Biochemist: Which surface does this nanobody cover on its target, a bacteriocin immunity protein from Liquorilactobacillus?

Target: MKWYSGGKERGDEAIKIIEELLVELKSNVDNEPLENILLSYKNEIMSKSYSIPLLFNRMNLEISKTIRNHGIKLSDVESKKLKELMNLSNIRYGY

Starting nanobody: QVQLVESGGGLVQPGGSLRLSCAASGFTFSDAVMGWYRQAPGKQRELVARFISEDFLLYADSVKGRFTISGDNAKNTVYLQMNSLKPEDTAVYYCNALRFSDDSPYEYYSYWGQGTQVTVSS

Predicted starting complex, target first:
């Protein structure tokens, strides 16, 4: 039996932040690519189909790609919330 | 071939400053998500800063307000300005480049430099 300290808590916090972000982002149609990514990952987190650390790593990479590739500009509130979401990740990069 | 070369590490007293450089070759750094990571002895490697775009920079909470990531397109170089250094900042600092596959959100390629030692000690 495997116990992931903080994994469920981080998943629940991520869902909360994503829901708040989706409300804020809808005011600007240019945010739609980011909204689509966030909604997809909310659904994956809720399904618990994957290890939460691996899922967060993919989400952060995909958020990064979407922001860069679509030139997304965020309000200060949206940017702060998105950074909080991305900082929930505790992904190891090691040898 | 992709190469990342870090420099600028050293020994510094608490409260001091250092600027790390990461010179990229084999790709244009603005085509990748660039980052700085660090690893202290006996600890896991952790994210310090990530340059996602000119308008979106991500920092670890432990360094926010003290460290600044920036880039110089002409030199194909990413910097980490480290101010107000603390003993707990002592680590090997690694430059990282994340390059994404256009075909899959699950595919990325991660490239690492050799690291540069930062030691904060009185």
């Amino acid at each position: 039996m495997k116990w992931y300290s903080g994994g469920k808590e981080r998943g629940d916090e991520a869902i909360k932040i994503i829901e708040e972000l989706l409300v804020e982002l809808k005011s600007n149609v240019d945010n739609e690519p980011l909204e689509n990514i966030l909604l997809s990952y909310k659904n994956e987190i809720m399904s618990k189909s994957y290890s939460i650390p691996l899922l967060f790593n993919r989400m952060n990479l995909e958020i990064s790609k979407t922001i860069r590739n679509h030139g997304i500009k965020l309000s200060d509130v949206e940017s702060k919330k998105l950074k909080e979401l991305m900082n929930l990740s505790n992904i190891r990069y090691g040898y | 071939q992709v190469q990342l070369v870090e420099s600028g590490g050293g020994l510094v007293q608490p409260g001091g400053s250092l600027r790390l450089s990461c010179a990229a070759s084999g790709f244009t750094f603005s085509d990748a998500v660039m980052g700085w990571y660090r690893q202290a002895p006996g600890k896991q490697r952790e994210l310090v800063a990530r340059f996602i775009s000119e308008d979106f920079l991500l920092y670890a909470d432990s360094v926010k307000g003290r460290f600044t990531i920036s880039g110089d397109n002409a030199k194909n170089t990413v910097y980490l300005q480290m101010n107000s250094l603390k003993p707990e900042d002592t680590a090997v600092y690694y430059c990282n480049a994340l390059r994404f596959s256009d075909d899959s959100p699950y595919e990325y390629y991660s490239y690492w430099g050799q690291g540069t030692q930062v030691t904060v000690s009185s």

Structural biologist: A largely helical face. CDR2 lies against target I67, K83 and M86, CDR3 covers target R58, L61 and K65, and the framework meets target Y93. Numbering is sequential along each chain. All structures and outcomes here are computed, not measured.

Biochemist: What does R50->N/I52->E/F100->W do to the nanobody?

Structural biologist: Computed binding goes down sharply, with no reliable pose. In the parent sequence, our best so far, I52 packs against target S64 and I67, and F100 against target L61 and K65. Charge or bulk may fit poorly there, but the substitutions cannot be judged separately.

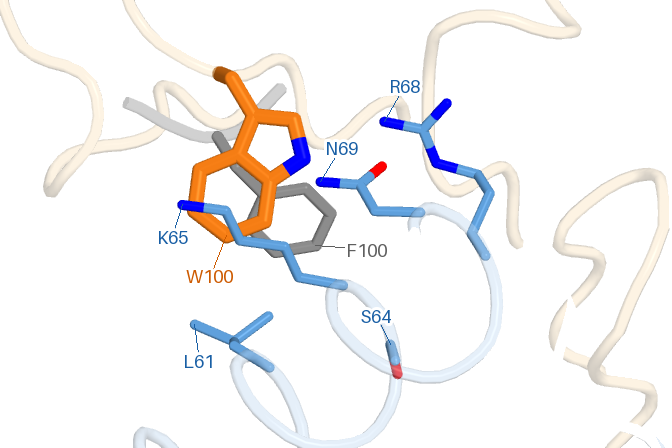
F100->W overlaid on the parent pose near target L61 and K65, with the old side chain gray, the new orange and target residues blue. Each close-up shows one of several predicted models, with close polar atoms joined by dashes; the discussion ignores those that don't recur across predictions.

Biochemist: And D102->P/D103->R/S110->Y?

Structural biologist: That design is predicted to bind more weakly. None of the replaced residues holds a steady target contact. The new Y110 only grazes target N57 and L61, while binder Y106 loses its packing against target R58.

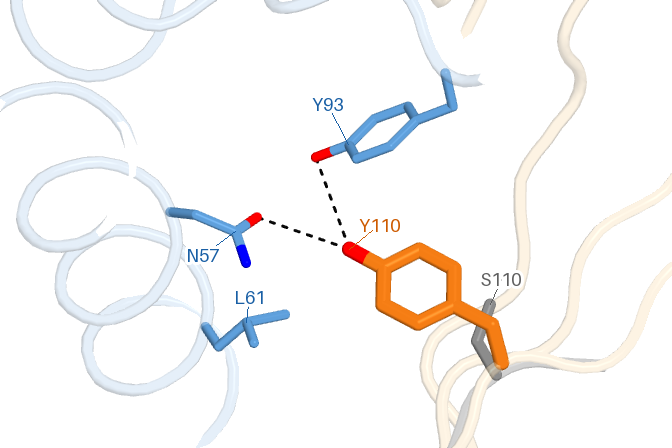
S110->Y beside target N57, L61 and Y93.

Biochemist: What about Y108->F?

Structural biologist: It is expected to hurt badly, leaving no dependable pose. Y108 rests against target L61, which phenylalanine should also manage, so the contacts don't explain this.

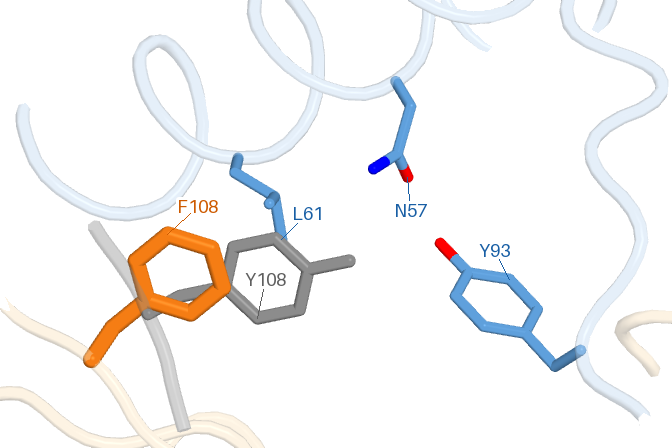
Y108->F overlaid on the parent pose near target N57, L61 and Y93.

Biochemist: How does I52->M/D55->K/Y59->F fare?

Structural biologist: It is expected to be a far weaker binder, and its placement is uncertain. D55 forms a salt bridge with target K73, so lysine could bring repulsion, though the other substitutions may contribute.

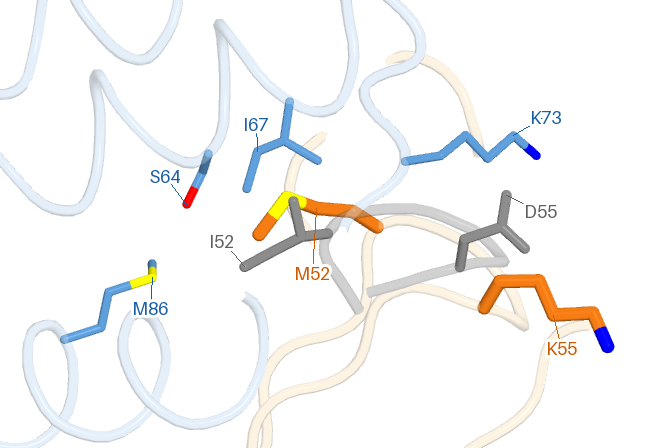
I52->M/D55->K overlaid on the parent pose near target S64, I67 and K73.

Biochemist: And L58->V?

Structural biologist: Computed binding goes down. Leucine packs against target K83 and M86, whereas valine only brushes K83 and N87, probably for lack of reach.

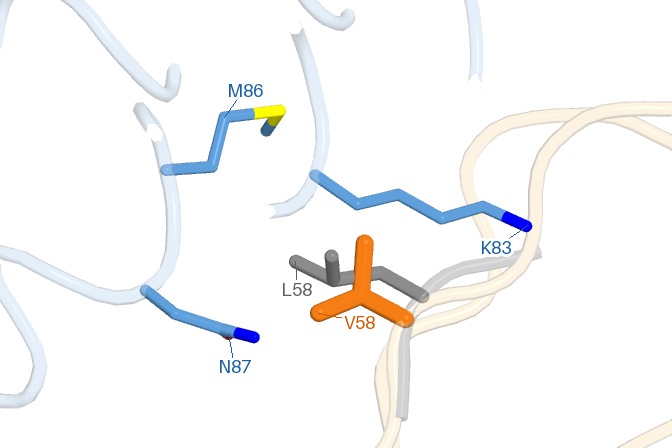
L58->V beside target K83, M86 and N87.

Biochemist: What happens with F100->L?

Structural biologist: The design is predicted to bind more weakly. Leucine keeps target L61 and K65 and adds R58 and E62 as the pose shifts. A flat ring may suit this patch better, despite leucine's wider contacts.

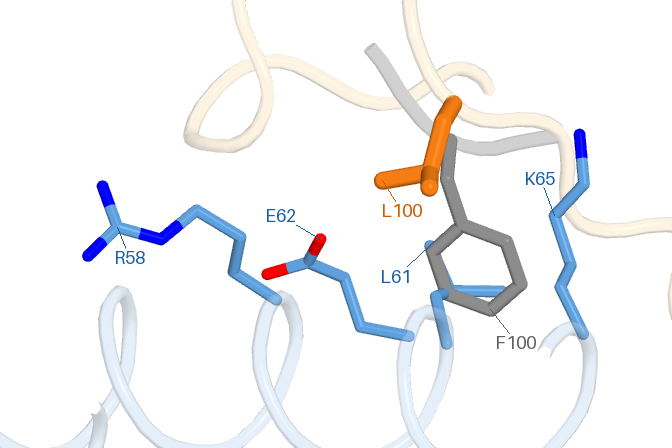
F100->L near target R58, L61, E62 and K65, with the old binder overlaid on the new pose.

Biochemist: And V33->I, in CDR1?

Structural biologist: It is expected to hurt. Valine skims target S64 and R68, while isoleucine packs against N60 and L61. The nanobody shifts, however, and CDR2 loses contacts with target I67, K73 and K83, which may outweigh the gains.

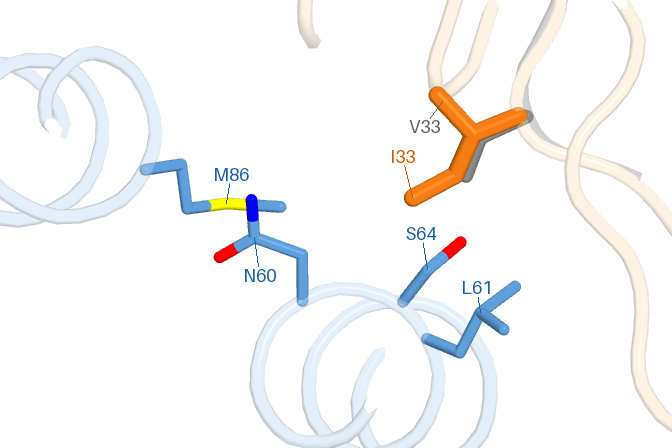
V33->I near target N60, L61 and S64, with the old binder overlaid on the new pose.

Biochemist: What about L57->M?

Structural biologist: Computed binding is about level, so leucine stays. L57 hydrogen-bonds to target K83 through its backbone. Methionine only grazes K83, but a new backbone bond from binder A32 to target R68 may compensate.

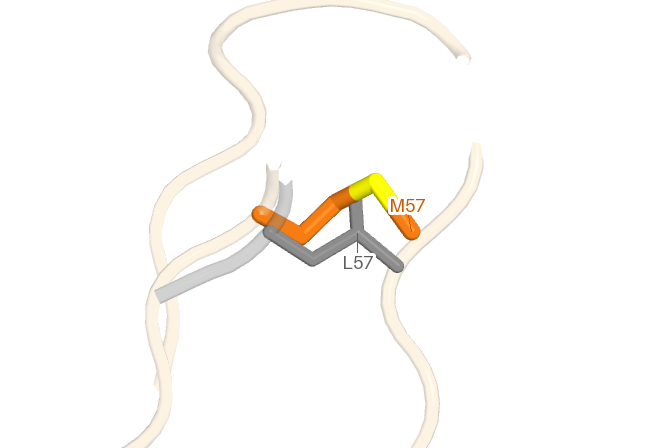
L57->M, with no target residue near enough to draw.

Biochemist: And V33->M/L58->V/E107->D?

Structural biologist: This design is predicted to bind more tightly and becomes the parent sequence. M33 packs against target N60 and S64, where valine offered little. V58 keeps target K83 but loses M86, and position 107 still has no steady contact. The pose shifts, bringing binder L98 onto target N57 and binder F100 onto target R58 and E62.

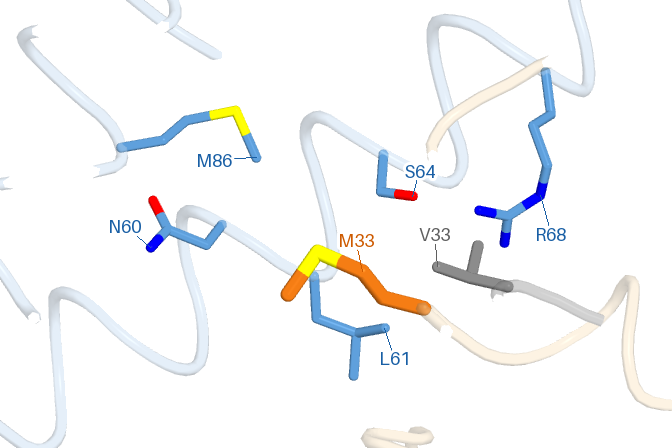
V33->M beside target N60, L61 and S64.

Biochemist: What does the reversal M33->V do?

Structural biologist: Computed binding falls steeply, and no reliable pose remains. This isolates methionine as important in this parent sequence, probably because its long, flexible side chain fills the space against target N60 and S64.

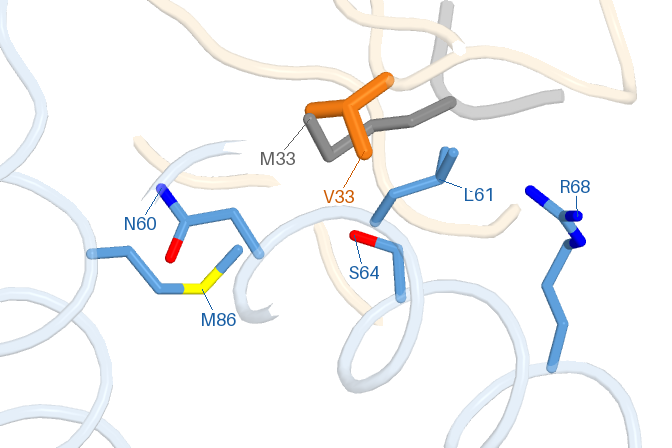
M33->V beside target N60, L61 and S64.

Biochemist: And S30->R?

Structural biologist: Predicted binding hardly changes, and serine stays. Either residue bonds to target R68 through its backbone, so the side chain seems to matter little.

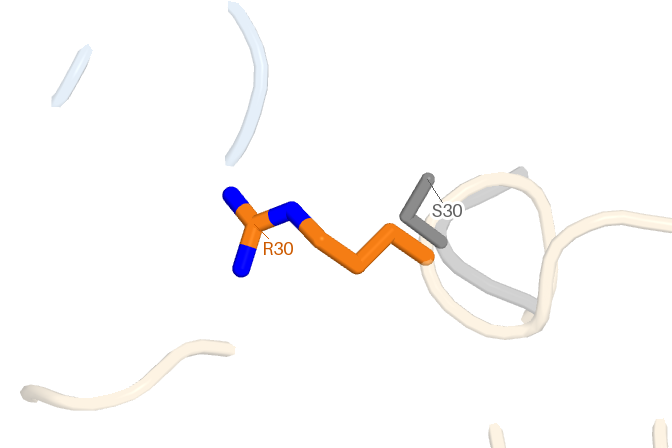
S30->R, with no target residue near enough to draw.

Biochemist: How about F56->W?

Structural biologist: It is expected to give a weaker binder. F56 nestles among target I67, L74, S79, L82 and K83, a largely hydrophobic pocket. Tryptophan trades K83 for M86 and hydrogen-bonds to S79. Binder D61 gains a salt bridge to target K83, but binder D55 loses its own to target K73, so the larger ring may unsettle the loop.

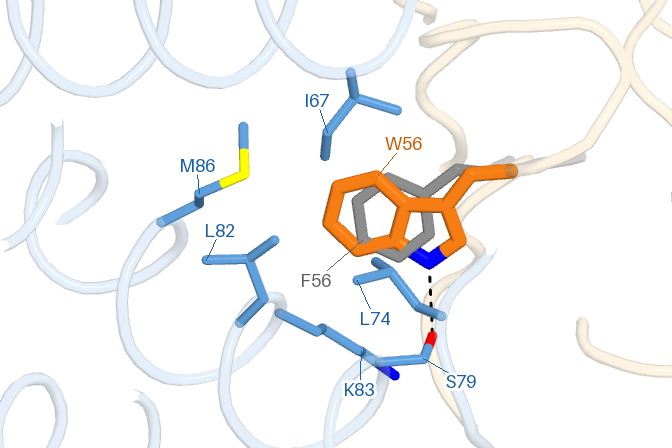
F56->W among target I67, L74, S79, L82, K83 and M86.

Biochemist: And A32->W/M33->L/F56->P?

Structural biologist: That is predicted to bind far more weakly, with no trustworthy pose. Proline probably leaves the F56 pocket unfilled, but M33's packing and A32's backbone bond to target R68 could also suffer.

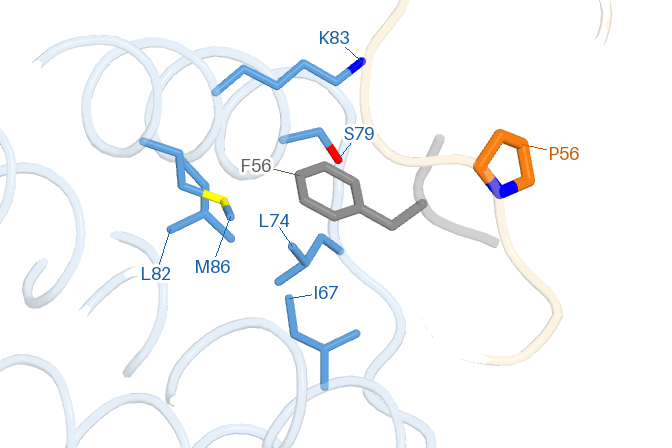
F56->P overlaid on the parent pose near target I67, L74 and L82.

Biochemist: What does R50->Y do?

Structural biologist: Computed binding goes up, and Y50 joins the parent sequence. Arginine only brushes target N87 and N90. Tyrosine hydrogen-bonds to target N60 and packs against M86, so a ring with a polar tip appears to suit this mixed surface. Binder M33 also gains contact with target L61.

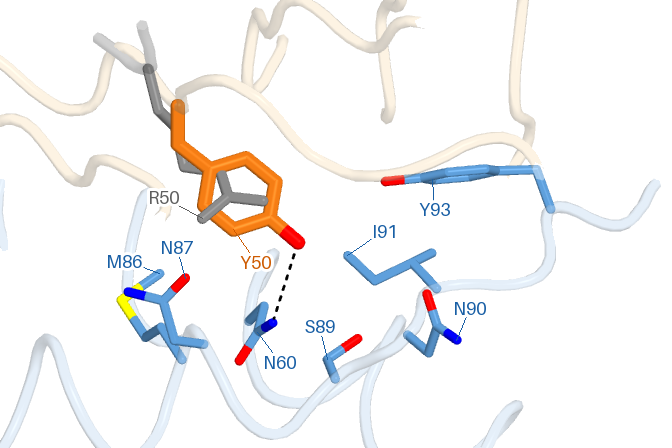
R50->Y beside target N60, M86, N87 and N90.

Biochemist: And Y108->F in this parent sequence?

Structural biologist: Predicted binding is about unchanged, and tyrosine stays. Y108 now packs against target N57 and R58 and hydrogen-bonds to N57. Phenylalanine loses the bond but extends the packing to target L54. The contrast with the earlier result suggests that a substitution's cost depends on the surrounding pose.

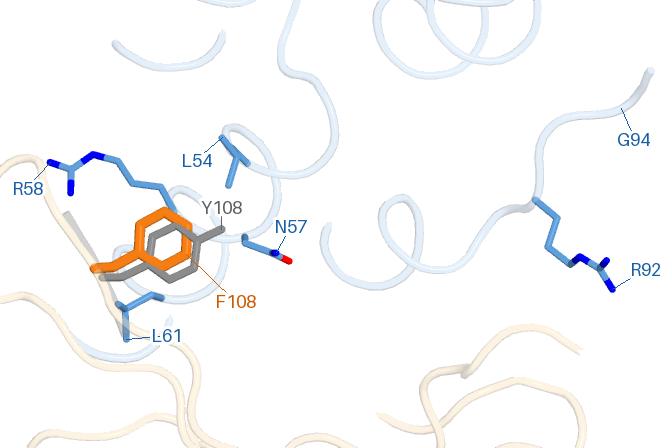
Y108->F beside target L54, N57 and R58.

Biochemist: What about S110->D?

Structural biologist: It is expected to help and is carried forward. Serine has no steady partner, whereas aspartate forms a salt bridge with target R92. Binder Y37 also engages R92, and binder Q39 bonds to the backbone of target Y95. The charge pair may anchor the target's tail against the framework.

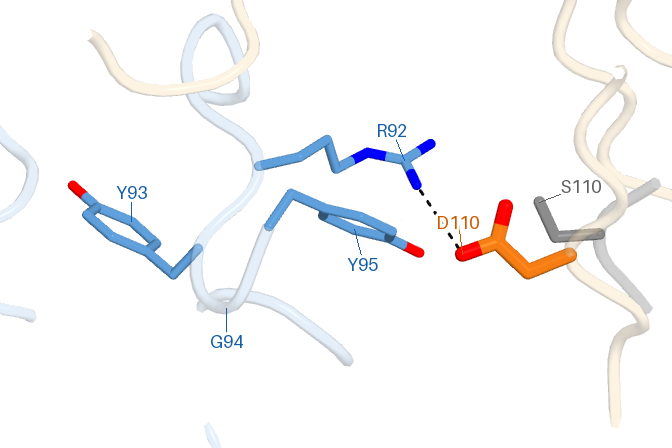
S110->D beside target R92, Y93, G94 and Y95.

Biochemist: And S53->G/Y106->F/Y108->D?

Structural biologist: Computed binding drops sharply, leaving the pose uncertain. S53 and Y106 touch the target only lightly, while Y108 hydrogen-bonds to target N57 and the L54 backbone and packs against N57 and R58. Losing that ring is a plausible cause, though not an isolated one.

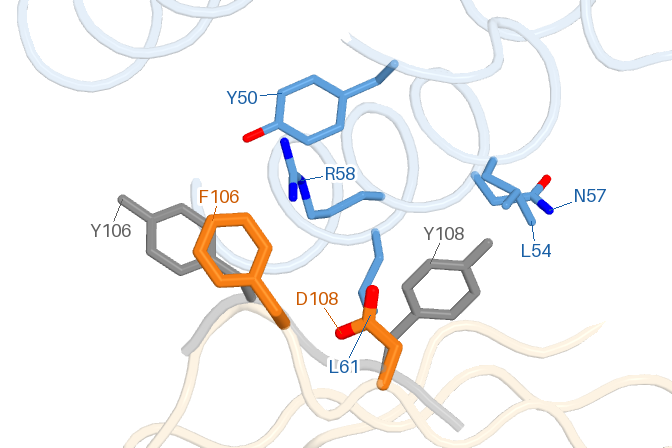
Y106->F/Y108->D overlaid on the parent pose near target Y50, L54, N57 and R58.

Biochemist: How does M33->I/Y106->F/Y108->F fare?

Structural biologist: It is expected to be a much weaker binder, with no dependable pose. Branched isoleucine may not reproduce methionine's fit against target N60, L61 and S64, and F108 lacks tyrosine's hydrogen-bonding hydroxyl. The individual effects remain unresolved.

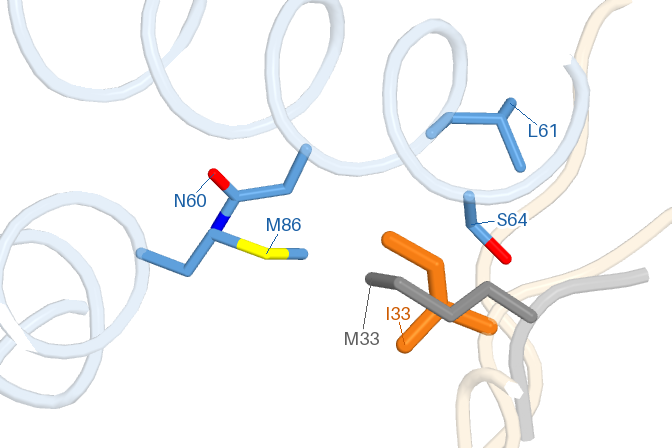
M33->I beside target N60, L61, S64 and M86.

Biochemist: And Y50->V/L98->F/Y108->D?

Structural biologist: The design is predicted to bind far more weakly. V50 meets target I91 in place of N60 and M86, and D108 holds no steady contact. F98 keeps target N57 and L61 and adds R92. The lost tyrosine contacts may explain the drop, but no substitution can be singled out.

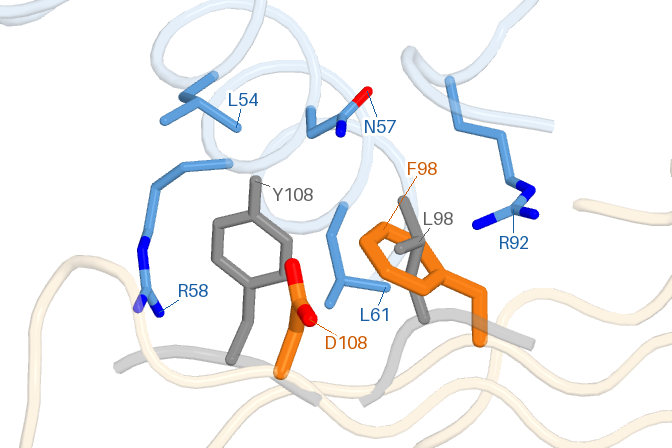
L98->F/Y108->D near target L54, N57, R58, L61 and R92.

Biochemist: Which design comes out best?

Structural biologist: The one carrying V33->M/R50->Y/L58->V/E107->D/S110->D. It is predicted to bind far more tightly than the start, with a confidently modelled interface.

Final nanobody: QVQLVESGGGLVQPGGSLRLSCAASGFTFSDAMMGWYRQAPGKQRELVAYFISEDFLVYADSVKGRFTISGDNAKNTVYLQMNSLKPEDTAVYYCNALRFSDDSPYDYYDYWGQGTQVTVSS

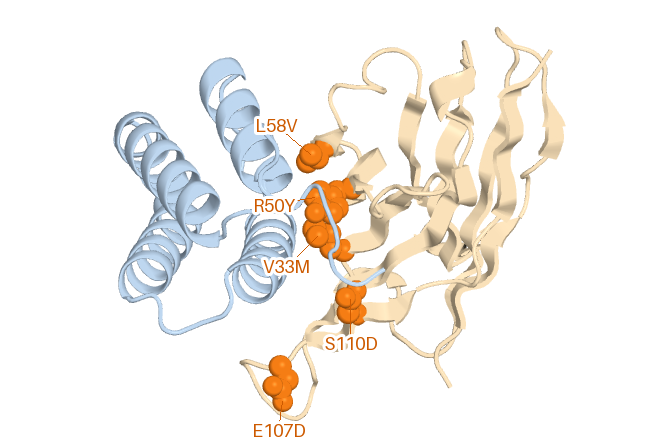
The final complex, with the target pale blue, the binder pale orange and side chains that differ from the start as orange spheres.

Biochemist: So what does this target want from a binder?

Structural biologist: The predictions favor flexible methionine at 33 against target N60, L61 and S64, tyrosine at 50 spanning target N60 and M86, and an acidic residue at 110 for target R92. They prefer phenylalanine at 56, in the pocket around target I67 and L82, and at 100, over target L61 and K65. At 108 they favor an aromatic ring, with tyrosine the safer choice. Binder V58 and D107 come along without evidence of a benefit of their own.

They argue against valine or isoleucine at 33, tryptophan at 56 and leucine at 100. Proline at 56, lysine at 55 and aspartate at 108 also look worth avoiding, though each appears only alongside other substitutions.